The target is a WYL domain-containing protein from Segatella copri.

Target sequence: MNTIFIIFISVFTTFSSKNEQLIRENKDGSCIFQISLVINFELYSVLMSYGPGVRVISPRCAVSYMKDKTKEMADIYEEPFHFEEGDN

Starting binder: SSEELRRMAELIRALAREVGFEAALRRLERIERGEGVDEKVERRRRAREREGAPTERYRVAIEAEAGSLARRIYLMLMLFEIATIQQALEAN

The predicted pose of the binder on its target:
């Protein structure tokens, strides 16, 4: 348990110091990390696959995309799907 | 950089070995060997040509909620794969 936790912290600490990225572990066990990437749909696909298990903090364009897209997803489930009569 | 990616891969490998997470080790090996990368690089190249996709890099900050270590390892692996694909695109 402690060994696994120490290794995990070492990975994020190494990543942070190398790239001057902010990585920290909060008291509740959540963590914040930063990575330099070109933002594209592949990144968004990864983030969406984690559902509410991840939250984009920055940059603003990525936060806005996730906000807008998750709202769109929620909206399509407000009504049950209805098949049209006569479709076979 | 490739040195940064190599060091990250070494740390992920050490972590996965310590926890006996064989699936993570196999995924990392496939990424390092480039399996499927060429297909993903070509798909991304076509998308860039269609959309004029951005090439500017951003510092993306992400909060991962408390959860199993396995989920965090998979997150790191998925981000590492993205970085590997982007590096391959820059090389071409």
């Amino acid at each position: 348990m402690n060994t696994i936790f120490i290794i995990f912290i070492s990975v994020f600490t190494t990543f942070s110091s190398k790239n001057e990225q902010l990585i920290r572990e909060n008291k509740d066990g959540s963590c914040i990390f930063q990575i330099s990437l070109v933002i594209n749909f592949e990144l968004y696909s990864v983030l969406m696959s984690y559902g509410p298990g991840v939250r984009v903090i920055s940059p603003r364009c990525a936060v806005s995309y996730m906000k807008d897209k998750t709202k769109e997803m929620a909206d399509i489930y407000e009504e049950p799907f209805h098949f049209e009569e006569g479709d076979n | 950089s490739s040195e940064e990616l190599r060091r990250m891969a070494e740390l992920i490998r050490a972590l996965a070995r310590e926890v006996g997470f064989e699936a993570a080790l196999r995924r990392l090996e496939r990424i390092e060997r480039g399996e499927g990368v060429d297909e993903k690089v070509e798909r991304r190249r076509r998308a860039r040509e269609r959309e004029g996709a951005p090439t500017e890099r951003y510092r993306v900050a992400i909060e991962a909620e408390a959860g199993s270590l396995a989920r965090r390892i998979y997150l790191m692996l998925m981000l590492f794969e993205i970085a590997t694909i982007q590096q391959a695109l820059e090389a071409n």

Every structure and binding outcome here was computed, and none was measured.

The first trial changed the binder by A61L+I82E, and what followed was a large drop in predicted binding. A61 had paired its backbone with the target's I57 and S58, while I82 had rested against the target's L37, E42, L43 and V46. The variant had no reliable pose. Putting an acid among greasy residues and beside another acid may have been costly, but the added bulk at 61 could also have mattered.

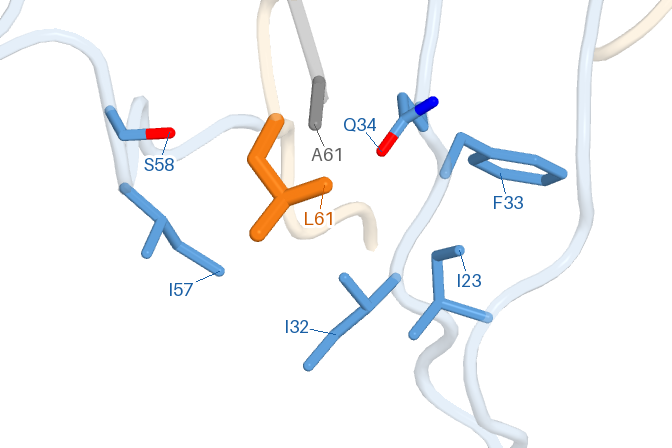
A61L near the target's I32, F33, I57 and S58, with the old side chain gray, the new one orange and target residues blue. Throughout, dashed lines are the polar contacts of just the one model drawn; the discussion ignores those that don't recur across predictions.

For V60M, modelled binding fell far below that of the starting design. V60, on the binder's strand, had made a backbone hydrogen bond with the target's I35 and nestled against its I39, L43 and P59. Again no convincing pose emerged. Short, branched valine suits strands, and the longer methionine probably did not fit here.

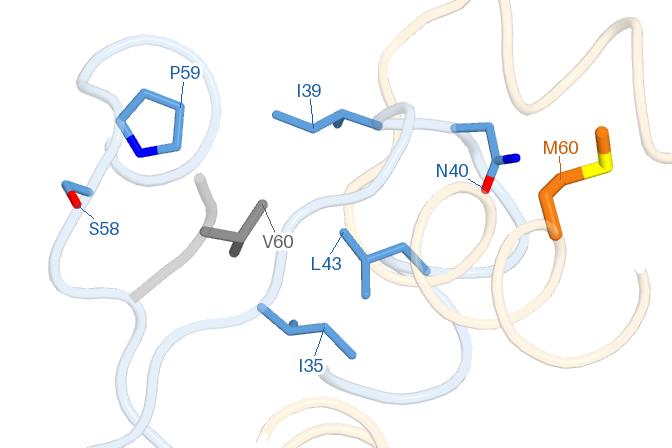
V60M laid onto the earlier pose, near the target's I35, I39, L43 and P59.

Next came R59P+E65R, which improved predicted binding. The binder's R59 had only brushed the target, whereas proline settled against the target's Q34. In the loop after the strand, R65 kept the backbone bond to the target's G53 and added a hydrogen bond to the backbone of P52. Either swap could have helped, and both were carried forward.

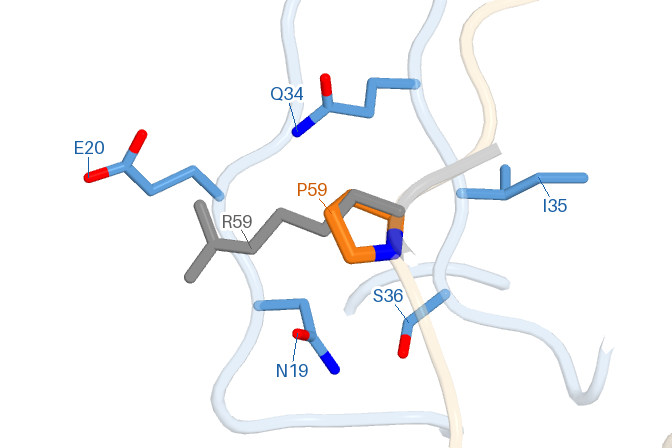
R59P near the target's Q34, I35 and S36.

The binder bearing R71Y was predicted to hold the target less well than the best design so far. R71, in the binder's fourth helix, had grazed the target's Y50 and G53. Tyrosine lay against both and hydrogen-bonded to the G53 backbone, while the binder's first helix traded some contacts for others. The local gains did not explain the loss.

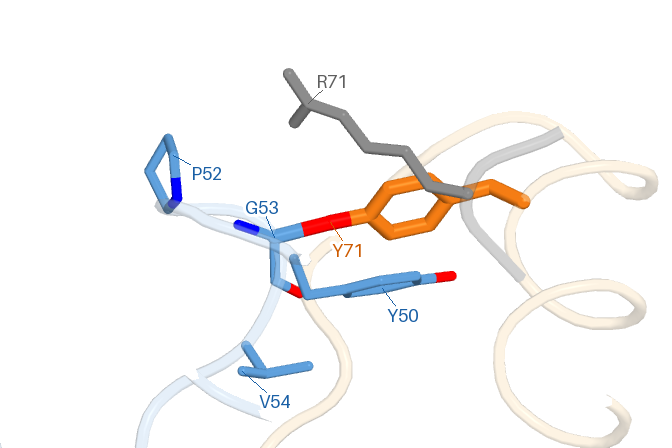
R71Y near the target's Y50, P52 and G53.

With R71E at the same position, computed binding rose, and this became the best design so far. Glutamate hardly reached the target's Y50, but the pose shifted. The binder's first helix gave up contacts with the target's T14 and F15, while its E4 bonded to the target's S36, its R7 to N19, and its M8 leaned on F33. The benefit probably came from this rearrangement.

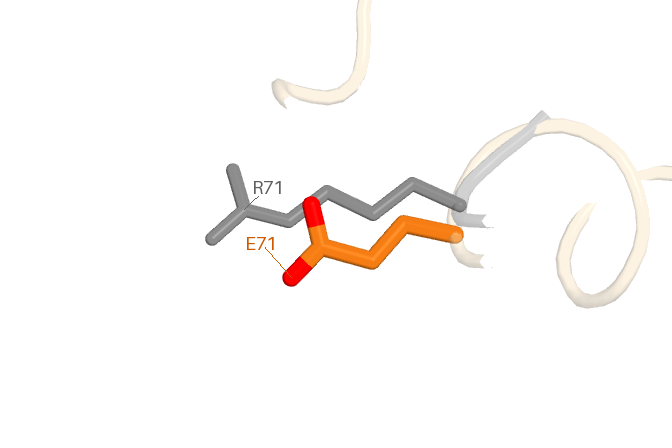
R71E, with the old binder laid onto the new pose.

The E63A+F80W variant was examined next, and the result was a predicted loss. On the binder's strand, alanine kept the backbone pairing with the target's R55 and the contact with I57, but lost glutamate's hydrogen bond to N26 and its contact with I32. At binder position 80, tryptophan only skimmed the target's I35, as phenylalanine had. The trimmed side chain was a plausible cause, though it was not tested alone.

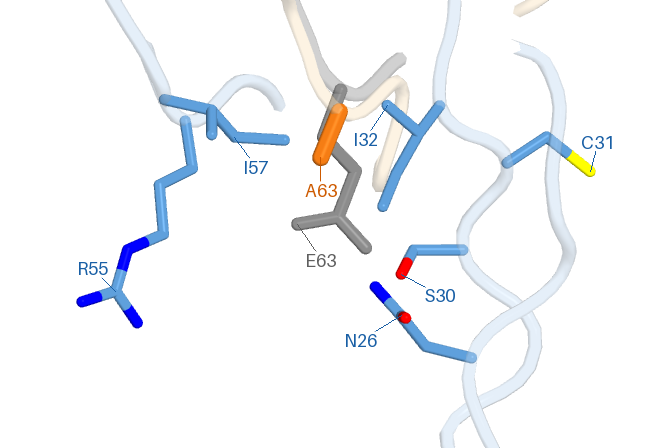
E63A near the target's N26, I32, R55 and I57.

E18Q+A64F weakened modelled binding. In the binder's first helix, glutamine kept a contact with the target's I7 but lost V11. F64 preserved the strand's backbone bond to the target's C31 and pressed its ring against C31 and F33, while the binder's I62 lost hold of F33. The ring may have displaced a useful neighbour, though the effects of the two swaps could not be separated.

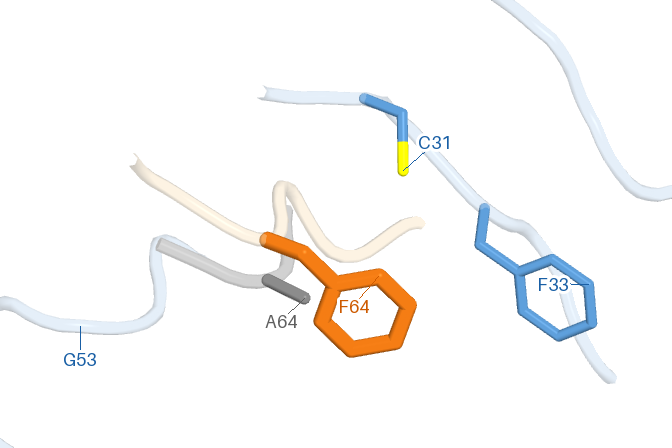
A64F near the target's C31, F33 and G53.

A binder carrying M76E was expected to bind far worse than the best design so far. M76, in the fourth helix, had lain against the target's F33. Glutamate lost that contact and ended up near the target's E20, an acid like itself. The pose moved, and the binder's M8 also left F33. This aromatic patch appeared to need a nonpolar partner.

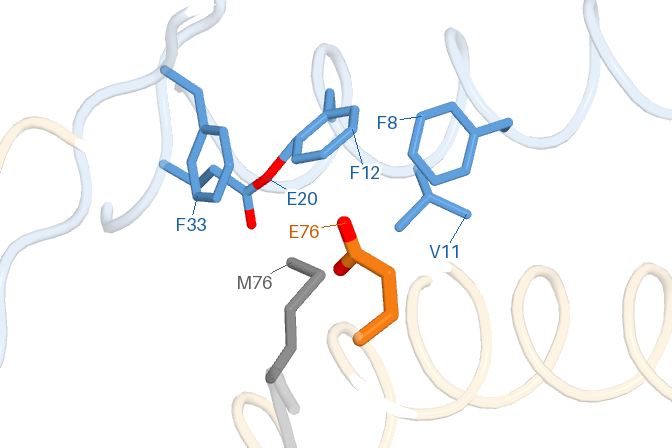
M76E near the target's F12, E20 and F33.

Changing the binder by L69I had no net effect on predicted binding, and the swap was not kept. Neither side chain at this fourth-helix position touched the target consistently, so exchanging such similar residues probably altered little.

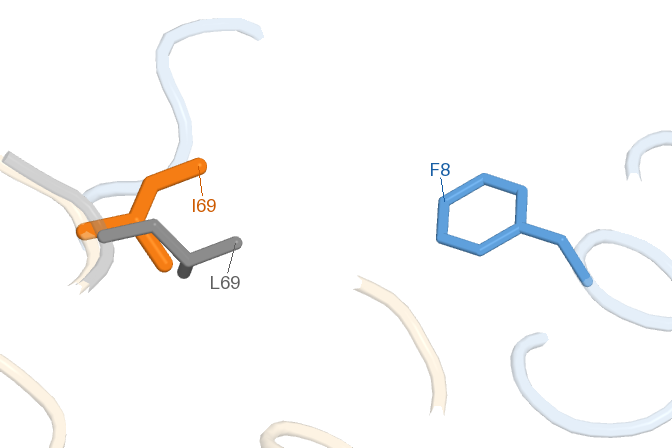
L69I near the target's F8.

For M78D, the computed result was weaker binding. Aspartate, in the fourth helix, kept methionine's contact with the target's V46 and added a hydrogen bond to Y50. Meanwhile, the binder's first helix returned to the target's F15 and lost its links to S36, N19 and F33. In this design, the new bond apparently did not make up for those losses.

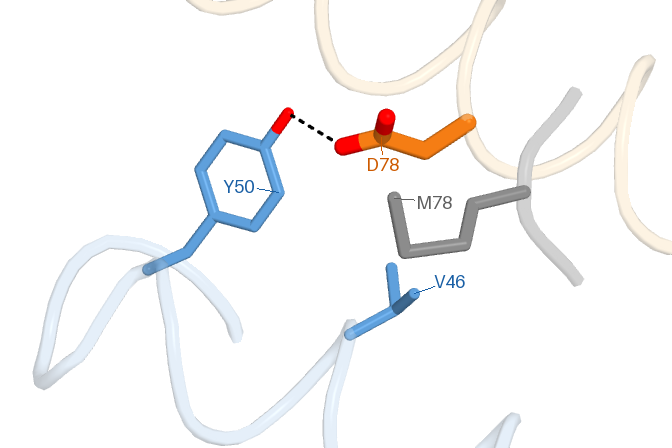
M78D near the target's V46 and Y50.

L69P strengthened predicted binding and joined the best design so far. Like leucine, proline made no lasting contact with the target. The binder's first helix shed contacts with the target's I7, V11 and F15, and its E18 came close to the target's similarly charged E25. These changes offered no clear explanation. Proline restricts the backbone as leucine and isoleucine cannot, so it may have acted through the binder's shape.

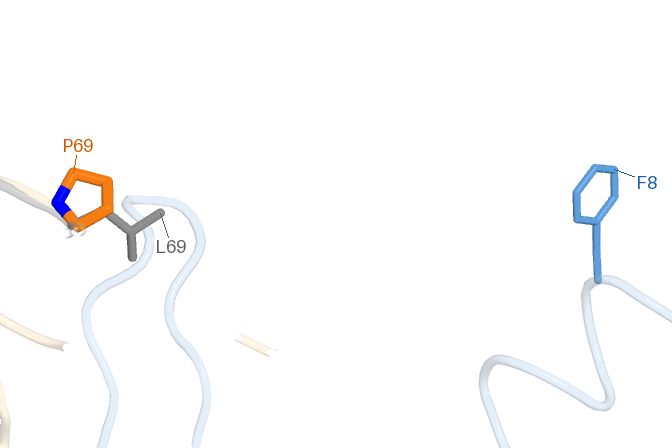
L69P near the target's F8.

The binder with E4Y+Y58F bound less well in the model than the best design so far. Its E4 had hydrogen-bonded to the target's Q21 and S36, and tyrosine kept only bonds involving backbone atoms, although it still touched both residues. On the strand, F58 stayed paired with the target's L37 and against I39, but lost the target's P59. Weaker polar anchoring may have contributed, but neither swap was isolated.

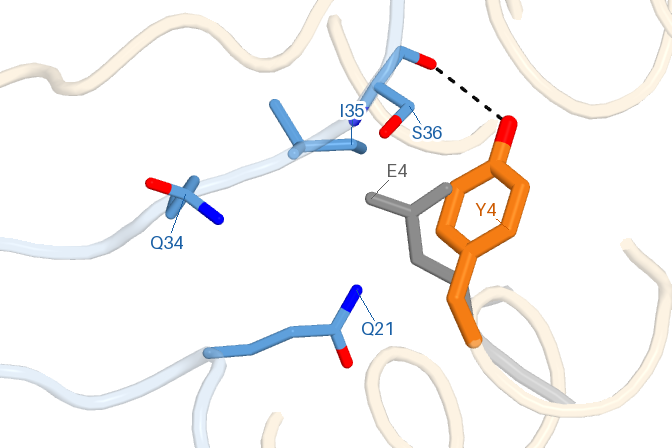
E4Y near the target's Q21, Q34 and S36.

L11F+R72E brought a steep fall in predicted binding. The binder's L11 had sat against the target's Q21 and L22, whereas phenylalanine met V11. The binder's R72 had rested on the target's G29 and S30 and donated a hydrogen bond to the G29 backbone, which glutamate's side chain cannot do. E72 merely brushed the target's Y50, and the pose shifted, drawing the first helix toward the target's N-terminal stretch. Either swap could have prompted the move.

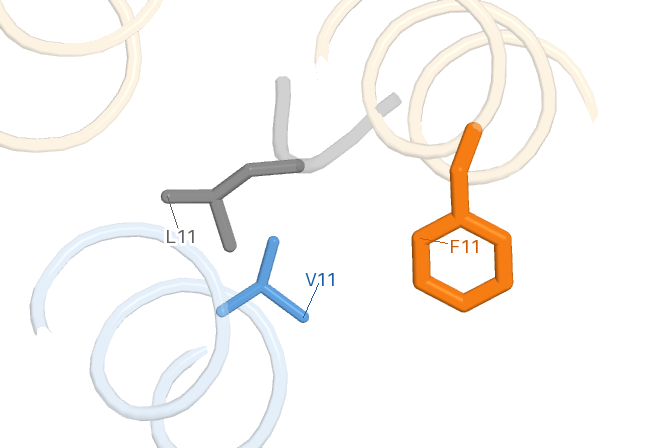
L11F near the target's V11, with the old binder laid onto the new pose.

The E56K variant matched the best design so far in computed binding and was not adopted. Both side chains, in the loop before the strand, made only glancing contact with the target's L37 and V38, which probably explained why reversing the charge mattered little.

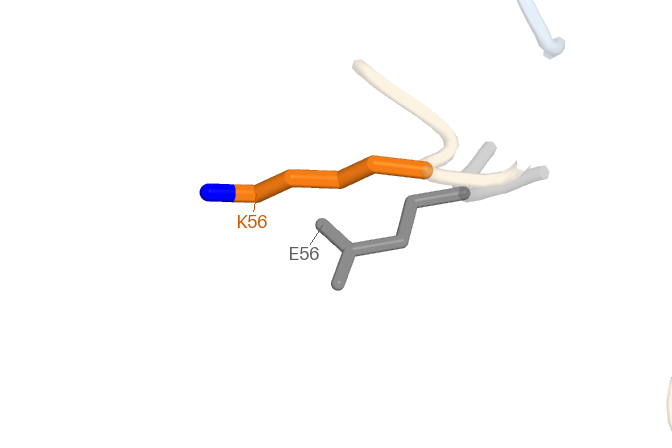
The binder's E56K swap.

P59D+M78D left predicted binding about where it was, so neither swap was kept. D59 touched the target's Q34 as proline had, and D78 again met the target's V46 and bonded to Y50. The binder's E4 lost hydrogen bonds, while its R57 and Y74 gained some. M78D had hurt on its own, so either P59D or the L69P now present may have offset its cost.

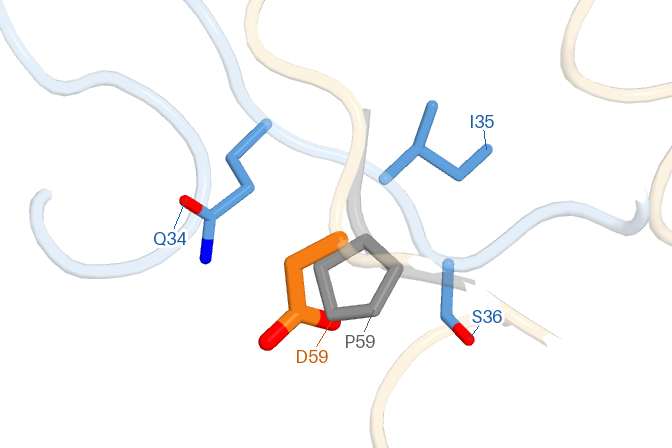
P59D near the target's Q34, I35 and S36.

The binder bearing L11H+A66K was predicted to stick less well than the best design so far. H11 touched the target's I23 in place of Q21 and L22, and the binder's E4 also lost Q21. In the loop, K66 gave up alanine's backbone bond to the target's G53. Both sites lost their original contacts, so the cause remained uncertain.

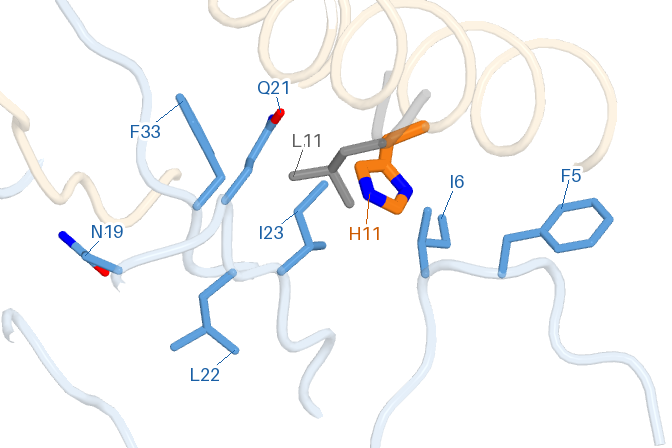
L11H near the target's Q21, L22 and I23.

The best design overall carried R59P+E65R+L69P+R71E, with a confidently modelled interface and far better predicted binding than the start.

Final binder: SSEELRRMAELIRALAREVGFEAALRRLERIERGEGVDEKVERRRRAREREGAPTERYPVAIEARAGSPAERIYLMLMLFEIATIQQALEAN

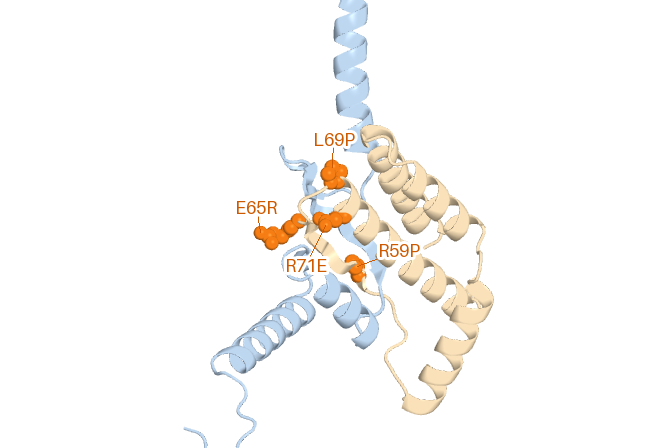
The final complex, with the target pale blue, the binder pale orange and the changed side chains as orange spheres.

For this target, the predictions favor a binder strand, spanning positions 58 to 64, whose backbone pairs with the target's C31, F33, I35 and L37, and also with R55, I57 and S58. Compact valine suits binder position 60. The target's F33, I35 and L37 call for nonpolar partners, most clearly methionine at binder position 76, supported by M8, I62, L79 and I82.

On evidence from combined swaps, the predictions also favor glutamate at binder positions 4 and 63, leucine at 11, alanine at 61, 64 and 66, and arginine at 65 and 72 to reach the target's backbone. P69 and E71 each helped with little or no direct contact. The changes to avoid are a longer side chain at 60, an acid at 76 and probably 82, and tyrosine at 71, where extra contacts came with weaker predicted binding.